Tuning a nanobody against a SnoaL-like protein

The surface this nanobody covers is mostly a run of beta strands, plus a short loop, on a SnoaL-like domain-containing protein from Pararhodobacter. It mixes small hydrophobic side chains with charged glutamates and arginines. Every structure and every effect on binding described here is a computational prediction, not an experimental measurement.

Target sequence: MPDTPTPELPPLIGTFVGAMHRGDVAAMLACLAPDIHLTRIDDGQVTAEARGLSAVAALIGHEMQAPTRRGWELREIRSAGETTLVEIAVVEHPGPGIERRSRGAVSFRLRPDGLIQRLVEEV

Starting nanobody: DVQLVESGGGVVQPGGSLRLSCVASGYSLSNFMVGWYRQAPGKEREKVAHIFFSGYTYYADSAKGRFTISRDESKNTVYLQMNSLRPEDTAAYYCRASDLLEQKIYWGQGTLVTVSS

Predicted complex (target, then binder):
Amino acid sequence: MPDTPTPELPPLIGTFVGAMHRGDVAAMLACLAPDIHLTRIDDGQVTAEARGLSAVAALIGHEMQAPTRRGWELREIRSAGETTLVEIAVVEHPGPGIERRSRGAVSFRLRPDGLIQRLVEEV
Amino acid sequence: DVQLVESGGGVVQPGGSLRLSCVASGYSLSNFMVGWYRQAPGKEREKVAHIFFSGYTYYADSAKGRFTISRDESKNTVYLQMNSLRPEDTAAYYCRASDLLEQKIYWGQGTLVTVSS
């Protein structure tokens, strides 16, 4: 068991990340507000943007059909008000015995009830 | 009303050095992910280096061992020290700051670096 203090992570962010690692799309969507706005930025360019649960479900569902599933290793967490900022390593396995890592950050804005209302991932 | 102002570009001979600066006005960069990108004529823009809010640094393969990104929070400035410059480093260099707390992205106007005999 870790003896080092763990940075506090809002519960639904933790649930969302766990669900993502299991590929459980329904569990991921259950963490999101109905008016969720999701943006992905790669190399300084917006590569995905979706508003509302239907659009986000379509985006996440499409991503789950990709040949490799991506995961997040959480590194540093910083909170300010309703926003949680997380530095991550993005981990992918594009082939047998091959692991690709990159570094990024994710911003989560939460509603007072804890649901994720805004998600911005930048790698 | 955040503005990023790059400076330090210029013309240098191969093997020379330049130090680029990106000064932010209006807001502190302490919670920003700040990076340098470059675009050579006729080429796609590429990431050169990033510094994260934790202080973690990332370098593209083309920059490793020659370039160093750093931040001076007291001056609200991010630097790119470029050593052992080569003609293939010739490009417009852009500072980019991502304010993930406010979910806003800022770009500077760029500074030109020319490495030529």
């Amino acid at each position: 068991m870790p003896d080092t203090p763990t940075p506090e992570l809002p519960p639904l962010i933790g649930t969302f990340v766990g669900a993502m690692h299991r590929g459980d799309v329904a569990a991921m969507l259950a963490c999101l507000a109905p008016d969720i706005h999701l943006t992905r930025i790669d190399d300084g360019q917006v590569t995905a943007e979706a508003r509302g649960l239907s659009a986000v479900a379509a985006l996440i569902g499409h991503e789950m059909q990709a040949p490799t599933r991506r995961g997040w290793e959480l590194r540093e967490i910083r909170s300010a008000g309703e926003t949680t900022l997380v530095e991550i390593a993005v981990v992918e396995h594009p082939g047998p015995g091959i692991e690709r890592r990159s570094r990024g950050a994710v911003s989560f804005r939460l509603r007072p009830d804890g649901l994720i209302q805004r998600l911005v991932e930048e790698v | 009303d955040v503005q990023l102002v790059e400076s330090g570009g210029g013309v240098v001979q191969p093997g020379g050095s330049l130090r680029l600066s990106c000064v932010a006005s209006g807001y502190s960069l302490s919670n920003f992910m700040v990076g340098w990108y470059r675009q050579a004529p006729g080429k796609e823009r590429e990431k050169v280096a990033h510094i994260f809010f934790s202080g973690y640094t990332y370098y593209a393969d083309s920059a490793k061992g020659r370039f160093t990104i750093s931040r001076d929070e007291s001056k609200n400035t991010v630097y790119l020290q470029m050593n052992s410059l080569r003609p293939e480093d010739t490009a417009a260099y852009y500072c980019r700051a991502s304010d993930l707390l406010e979910q806003k992205i800022y770009w500077g106007q760029g500074t030109l670096v020319t490495v030529s005999s």

Residues are numbered sequentially along each chain, not by an antibody scheme. Each step mutates the baseline, the best design so far. Mutated residues always belong to the nanobody, and the partners they touch belong to the target.

1. What do S54M and Y56T do to CDR2? Ser54 rests against target Glu76 and hydrogen-bonds to Glu87, while Tyr56 leans on Arg103. Result: the design ranks far worse, and the model cannot place it reliably. Methionine cannot reproduce serine's side-chain hydrogen bond, which may matter, but there are no trustworthy contacts to check.

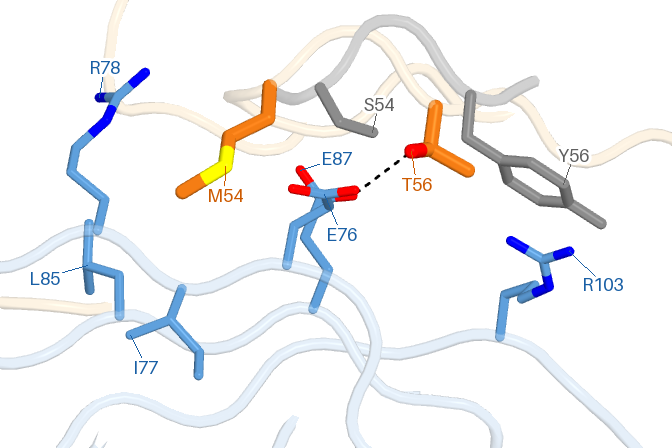
S54M and Y56T near target Glu76, Glu87 and Arg103, with old side chains gray, new ones orange and target residues blue. Each close-up shows one of several predicted models, with close polar atoms joined by dashes; only those that persist from model to model count as bonds in the text.

2. How does CDR3 respond to L100F and Q103K? Leu100 touches target Leu85 and Ala105, and its backbone bonds to Ser107. Gln103 hydrogen-bonds to Ser107 and Arg118 and touches Val120. Result: predicted binding is far weaker, again without a dependable binding mode. Lysine's positive charge may sit badly beside Arg118, and the phenyl ring may be awkward to fit.

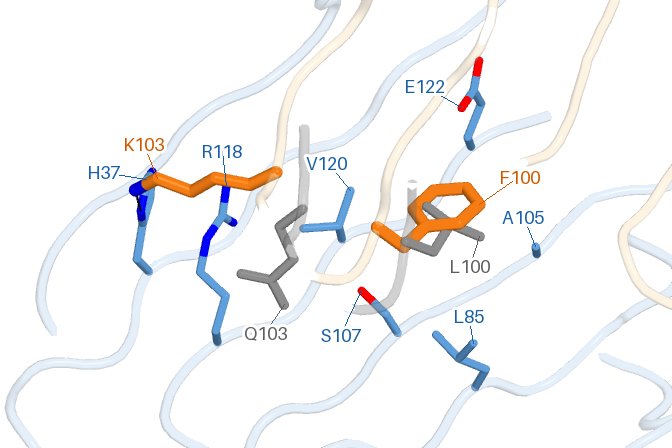
L100F and Q103K with target Leu85, Ala105, Ser107, Arg118 and Val120.

3. What if L100F is paired with Y56Q? These replace the leucine on target Leu85 and Ala105 and the tyrosine on Arg103. Result: the pair comes out behind in the prediction. Phe100 reaches further, to Ser107, Val120 and Glu122, but Gln56 leaves Arg103 and only grazes Glu87. Either mutation could be responsible; a wider footprint alone does not ensure a better fit.

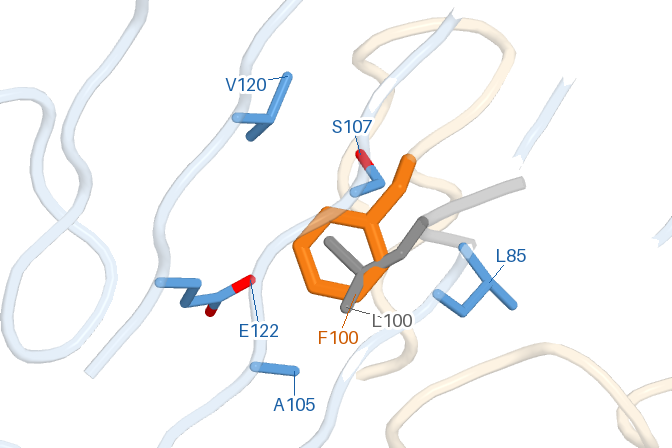
L100F among target Leu85, Ala105, Ser107, Val120 and Glu122.

4. What happens with F53Y, Y56S, L101R and Q103A together? In CDR2, Phe53 lies against target Arg78, Leu85 and Glu87, and Tyr56 against Arg103. In CDR3, Leu101 touches Ala80, Thr83 and Leu85, and Gln103 bonds to Ser107 and Arg118. Result: this design ranks better and becomes the baseline. Tyr53 keeps the ring's contacts and adds a hydrogen bond to the Leu85 backbone. Ser56 makes only light contact, while the nanobody's Tyr58 now meets Arg103. Arg101 rests on Thr83, and Ala103 tucks against Thr39 and Val120. Smaller side chains may let the loops settle differently, though no single mutation can take the credit.

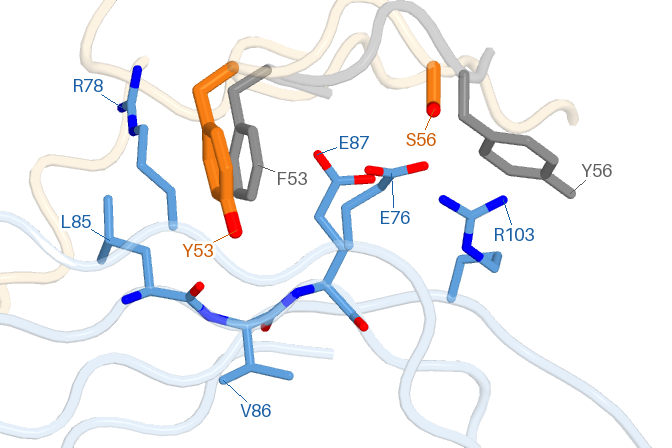
F53Y and Y56S with target Arg78, Leu85, Glu87 and Arg103.

5. How do Y58L, L100F, R101Q and E102N fare? Tyr58 touches target Arg103, and Leu100 now covers Ala105, Val120 and Glu122. Arg101 meets Thr83, and Glu102 forms a salt bridge with Arg109. Result: the design falls far behind in the prediction. Leu58 still reaches Arg103 and Phe100 spreads widely, but Gln101 merely brushes Arg109 and Asn102 has no lasting partner. Losing both the Thr83 contact and the salt bridge plausibly loosens CDR3.

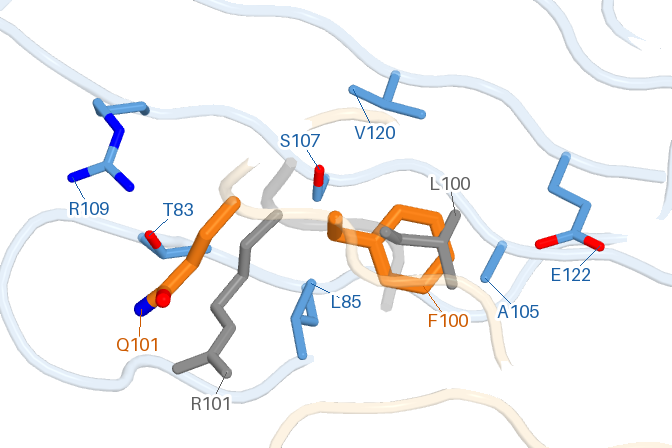
L100F and R101Q with target Thr83, Leu85, Arg109 and Val120.

6. What comes of S54N and A103L? Ser54 is hydrogen-bonded to target Glu87, and Ala103 sits against Thr39 and Val120. Result: the design ranks far worse, and its placement is too uncertain to read. Both replacements are larger than the originals, so crowding at either site is a possible cause.

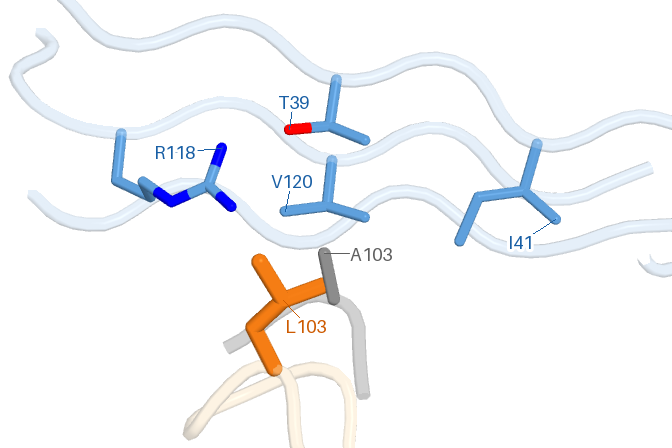
A103L beside target Thr39, Ile41, Arg118 and Val120.

7. What is the effect of Y53L and L100G? Tyr53 spans target Arg78, Leu85 and Glu87, while Leu100 covers Ala105, Val120 and Glu122. Result: the nanobody is predicted to bind far more weakly. Leu53 retains just Leu85, and Gly100 offers only a backbone hydrogen bond to Ser107. Stripping packing surface from both loops probably explains the drop, and glycine may also make CDR3 floppier.

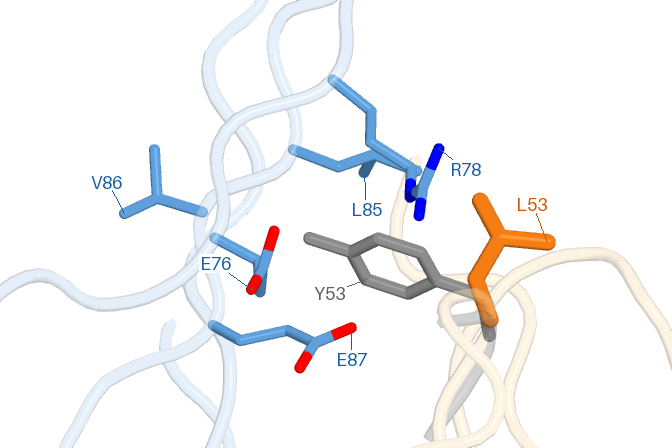
Y53L with target Arg78, Leu85 and Glu87.

8. What do the aspartates of Y53D and T57D bring? Tyr53 lies on target Leu85 and its neighbours, whereas Thr57 hardly reaches Arg103. Result: the design ranks worse. Neither aspartate finds a stable partner, and the interface shifts, with the nanobody's Phe52 losing Arg103 and Gly104. Negative charge is likely a poor substitute for a ring beside hydrophobic Leu85 and acidic Glu87.

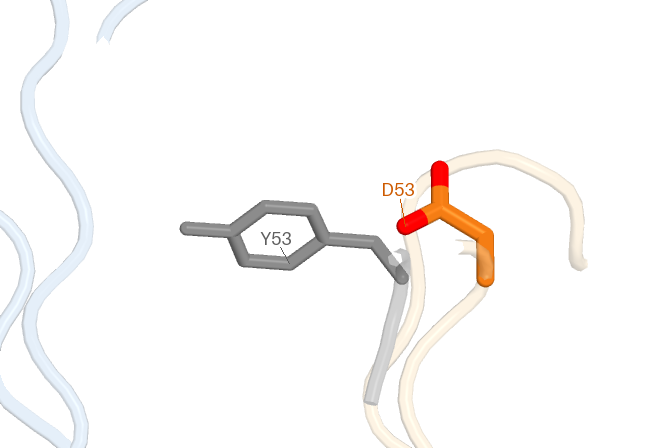
Y53D, with the old binder laid onto the new pose and no target residue near enough to draw.

9. How do the polar side chains of Y58K and L100N compare? Tyr58 leans on target Arg103, and Leu100 on Ala105, Val120 and Glu122. Result: predicted binding is weaker. Lys58 stays against Arg103, putting like charges together. Asn100 hydrogen-bonds to Ser107 and to the backbone of Ala105, Ser107 and Val120. Such bonds may not repay the cost of taking a polar group out of water, or the lysine may cancel their benefit.

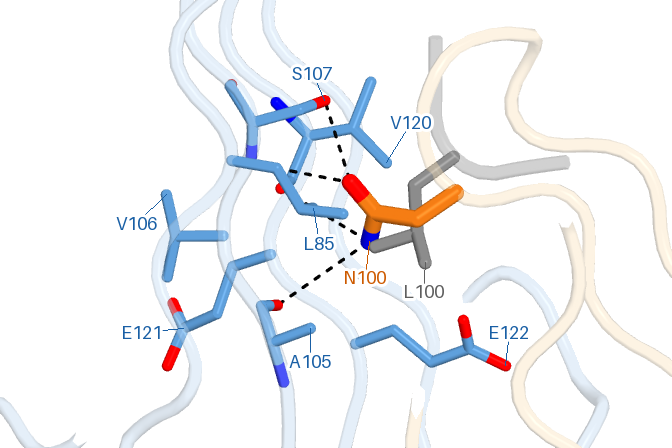
L100N among target Leu85, Ala105, Ser107 and Val120.

10. What follows from the conservative mutations L29V and I105L? Leu29 in CDR1 has no regular contact with the target, and Ile105 in CDR3 touches Ile41 and Gly44. Result: the pair comes out ahead in the prediction and forms the new baseline. Val29 also stays off the target, Leu105 keeps Ile41, and the backbone of the nanobody's Tyr53 gains a hydrogen bond to Glu87. The mutated residues' own contacts do not explain the gain, so a subtle change in loop shape is possible.

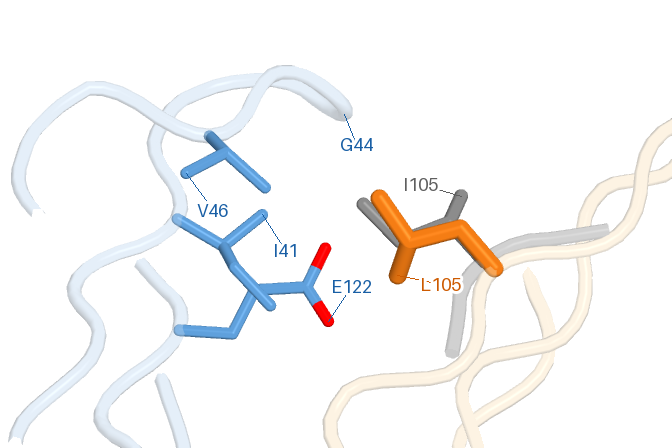
I105L next to target Ile41, Gly44 and Val46.

11. What happens when S54A and S98N replace two serines? Ser54 touches target Glu76 and bonds to Glu87, and Ser98 in CDR3 bonds to Glu122. Result: the design ranks worse. Asn98 preserves the bond to Glu122, but Ala54 only skims Glu87, and the neighbouring Tyr53 loses its backbone bond there too. The missing hydroxyl is the likelier cause. Since alanine is small, size alone seems not to explain the preference for serine.

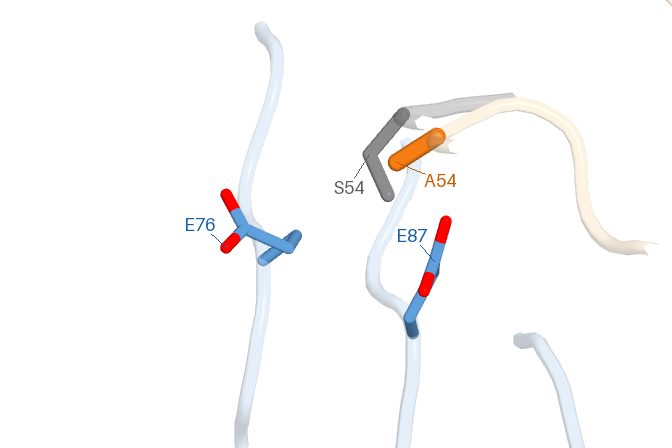
S54A beside target Glu76 and Glu87.

12. Where do Y58G and R101T lead? Tyr58 rests on target Arg103, and Arg101 on Thr83. Result: much weaker binding is predicted. Gly58 scarcely meets Arg103, and Thr101 makes only faint contacts around Thr83, Leu85 and Ser107. The shorter residues probably cannot bridge gaps that the longer ones fill.

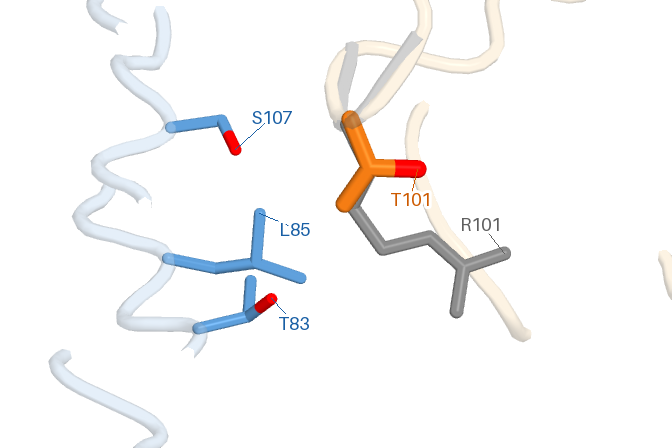
R101T with target Thr83, Leu85 and Ser107.

13. What do F52Y and E102T change? Phe52 in CDR2 lies across target Glu87, Arg103 and Gly104, and Glu102 pairs with Arg109. Result: the design ranks about the same, so the baseline stays. Tyr52 keeps the ring's contacts and adds a hydrogen bond to the Arg103 backbone, while Thr102 gives up the salt bridge and just grazes Arg118. A gain and a loss may cancel, or both may be minor.

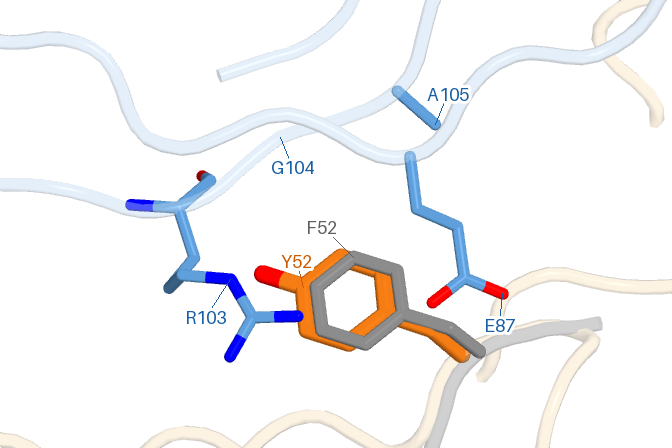
F52Y over target Glu87, Arg103, Gly104 and Ala105.

14. How does the interface take Y58F and L100P? Tyr58 contacts target Arg103, and Leu100 covers Ala105, Val120 and Glu122. Result: this variant trails the baseline in the prediction. Phe58 holds on to Arg103, but Pro100 touches only Ser107 and Val120, and the nanobody's Glu102 loses its salt bridge to Arg109. Proline's rigid backbone may reshape CDR3, although the lost tyrosine hydroxyl could also count.

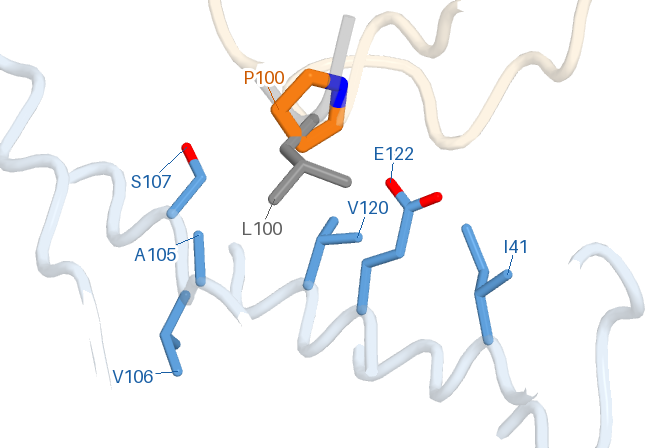
L100P with target Ala105, Ser107, Val120 and Glu122.

15. What about Y58L and L105F? Tyr58 sits on target Arg103, and Leu105 on Ile41. Result: the design is predicted to bind more weakly. Both new side chains keep those partners, but elsewhere in the nanobody Glu102 parts from Arg109 and Ala103 from Thr39. The bulkier Phe105 may nudge CDR3 aside, and leucine lacks the flat aromatic face that often suits an arginine.

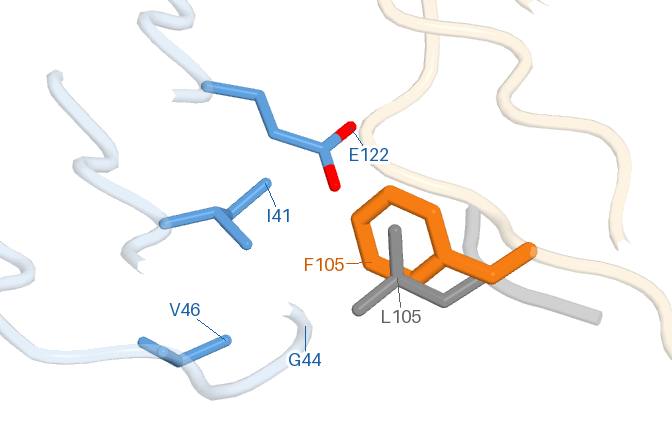
L105F near target Ile41, Gly44 and Val46.

16. What does F52Y do alongside M33I? Met33 in CDR1 touches target Glu122, and Phe52 covers Glu87, Arg103 and Gly104. Result: the design is predicted to bind more tightly and takes over as the baseline. Tyr52 again bonds to the Arg103 backbone and now also reaches Ala105, while the nanobody's Leu100 adds contact with Ser107. Ile33 lies only lightly against Ala105 and Glu122. The tyrosine's bond is an appealing explanation, but step 13 has it without a gain, so Ile33 or the retained Glu102 may matter too.

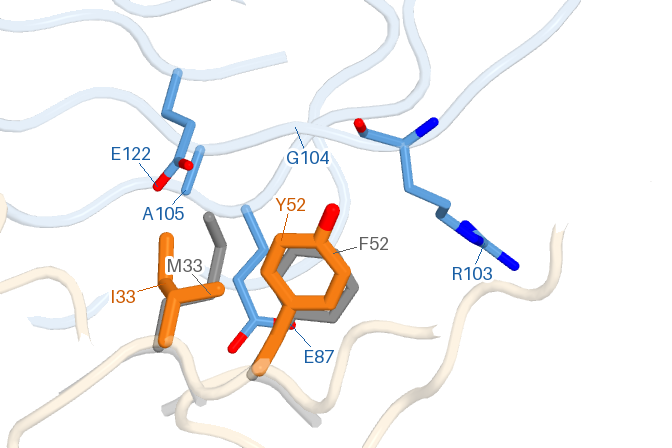
F52Y and M33I with target Glu87, Arg103, Ala105 and Glu122.

17. What is the outcome of Y53F and L105P? Tyr53 now touches target Leu85 and bonds through its backbone to Glu87, and Leu105 meets Ile41 and Gln45. Result: the design ranks far worse. Phe53 keeps the backbone bond and touches Arg78, Leu85, Val86 and Glu87, whereas Pro105 loses steady contact altogether. That points to the proline, which uncovers Ile41 and may distort the base of CDR3.

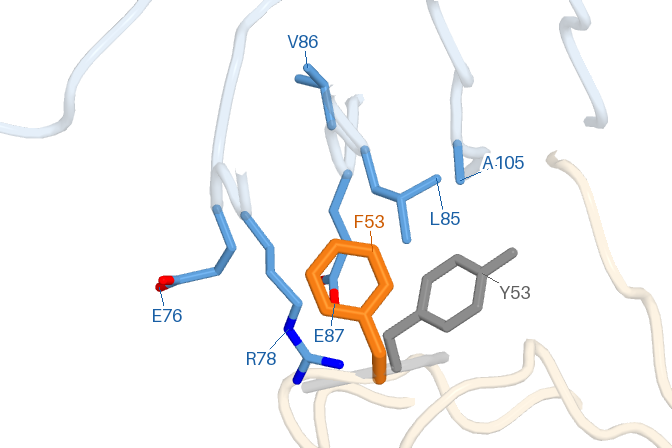
Y53F with target Arg78, Leu85, Val86 and Glu87.

18. How do Y53H and L105M compare at the same positions? Tyr53 engages target Leu85 and Glu87, and Leu105 engages Ile41 and Gln45. Result: the prediction is essentially level, and the baseline is kept. His53 reproduces the tyrosine's contacts, and Met105 shifts to Gly44, which the nanobody's Trp107 no longer touches. Another flat ring and a flexible hydrophobic chain appear to be acceptable stand-ins.

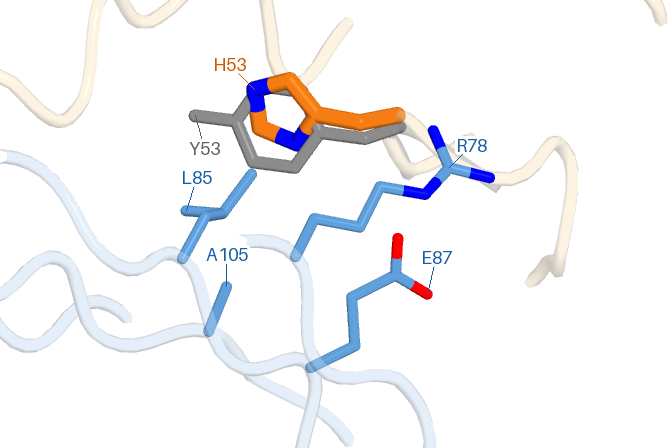
Y53H with target Arg78, Leu85 and Glu87.

The best design overall comes from step 16 and carries L29V, M33I, F52Y, F53Y, Y56S, L101R, Q103A and I105L. It ranks far better than the starting nanobody, and its interface is modelled with confidence.

Final nanobody: DVQLVESGGGVVQPGGSLRLSCVASGYSVSNFIVGWYRQAPGKEREKVAHIYYSGSTYYADSAKGRFTISRDESKNTVYLQMNSLRPEDTAAYYCRASDLREAKLYWGQGTLVTVSS

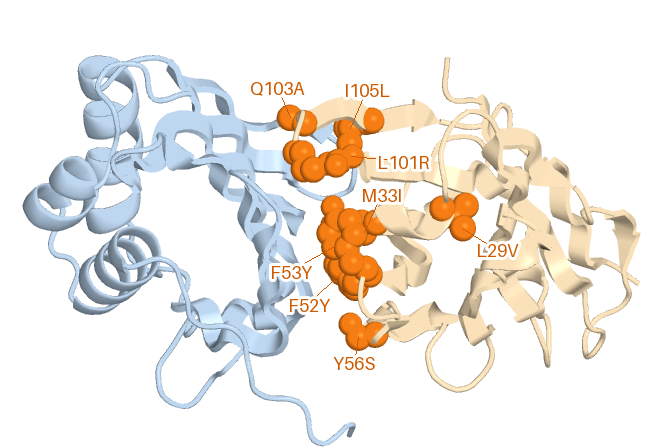
The whole final complex, with the target pale blue, the binder pale orange and side chains that differ from the start as orange spheres.

So what does this target want? Because the mutations come in groups, the preferences at single positions are inferences. In CDR2, the predictions favor rings and hydroxyls: tyrosine at 52 to cover target Gly104 and bond to the Arg103 backbone, a ring at 53 against Leu85, and tyrosine at 58 along Arg103. Ser54 bonds to target Glu87, joined in the final design by Ser56. Every design that replaces Ser54 or Tyr58 ranks worse.

In CDR3, the predictions favor leucine at 100 over target Ala105 and Val120, a long side chain such as arginine at 101 on Thr83, a small alanine at 103 against Thr39 and Val120, and leucine or perhaps methionine at 105 near Ile41 and Gly44. The nanobody's Arg96 and Ser98 supply charge and hydrogen bonding for target Glu122, while framework Tyr37 and Trp107 hold the loop around Gly44.

The predictions argue against larger side chains at binder position 54, leucine or lysine at 103, aspartate or leucine at 53, and proline at 100 or 105. At position 100, phenylalanine, asparagine and glycine also appear only in designs that fall behind, so the favored choice there is a medium-sized hydrophobic side chain.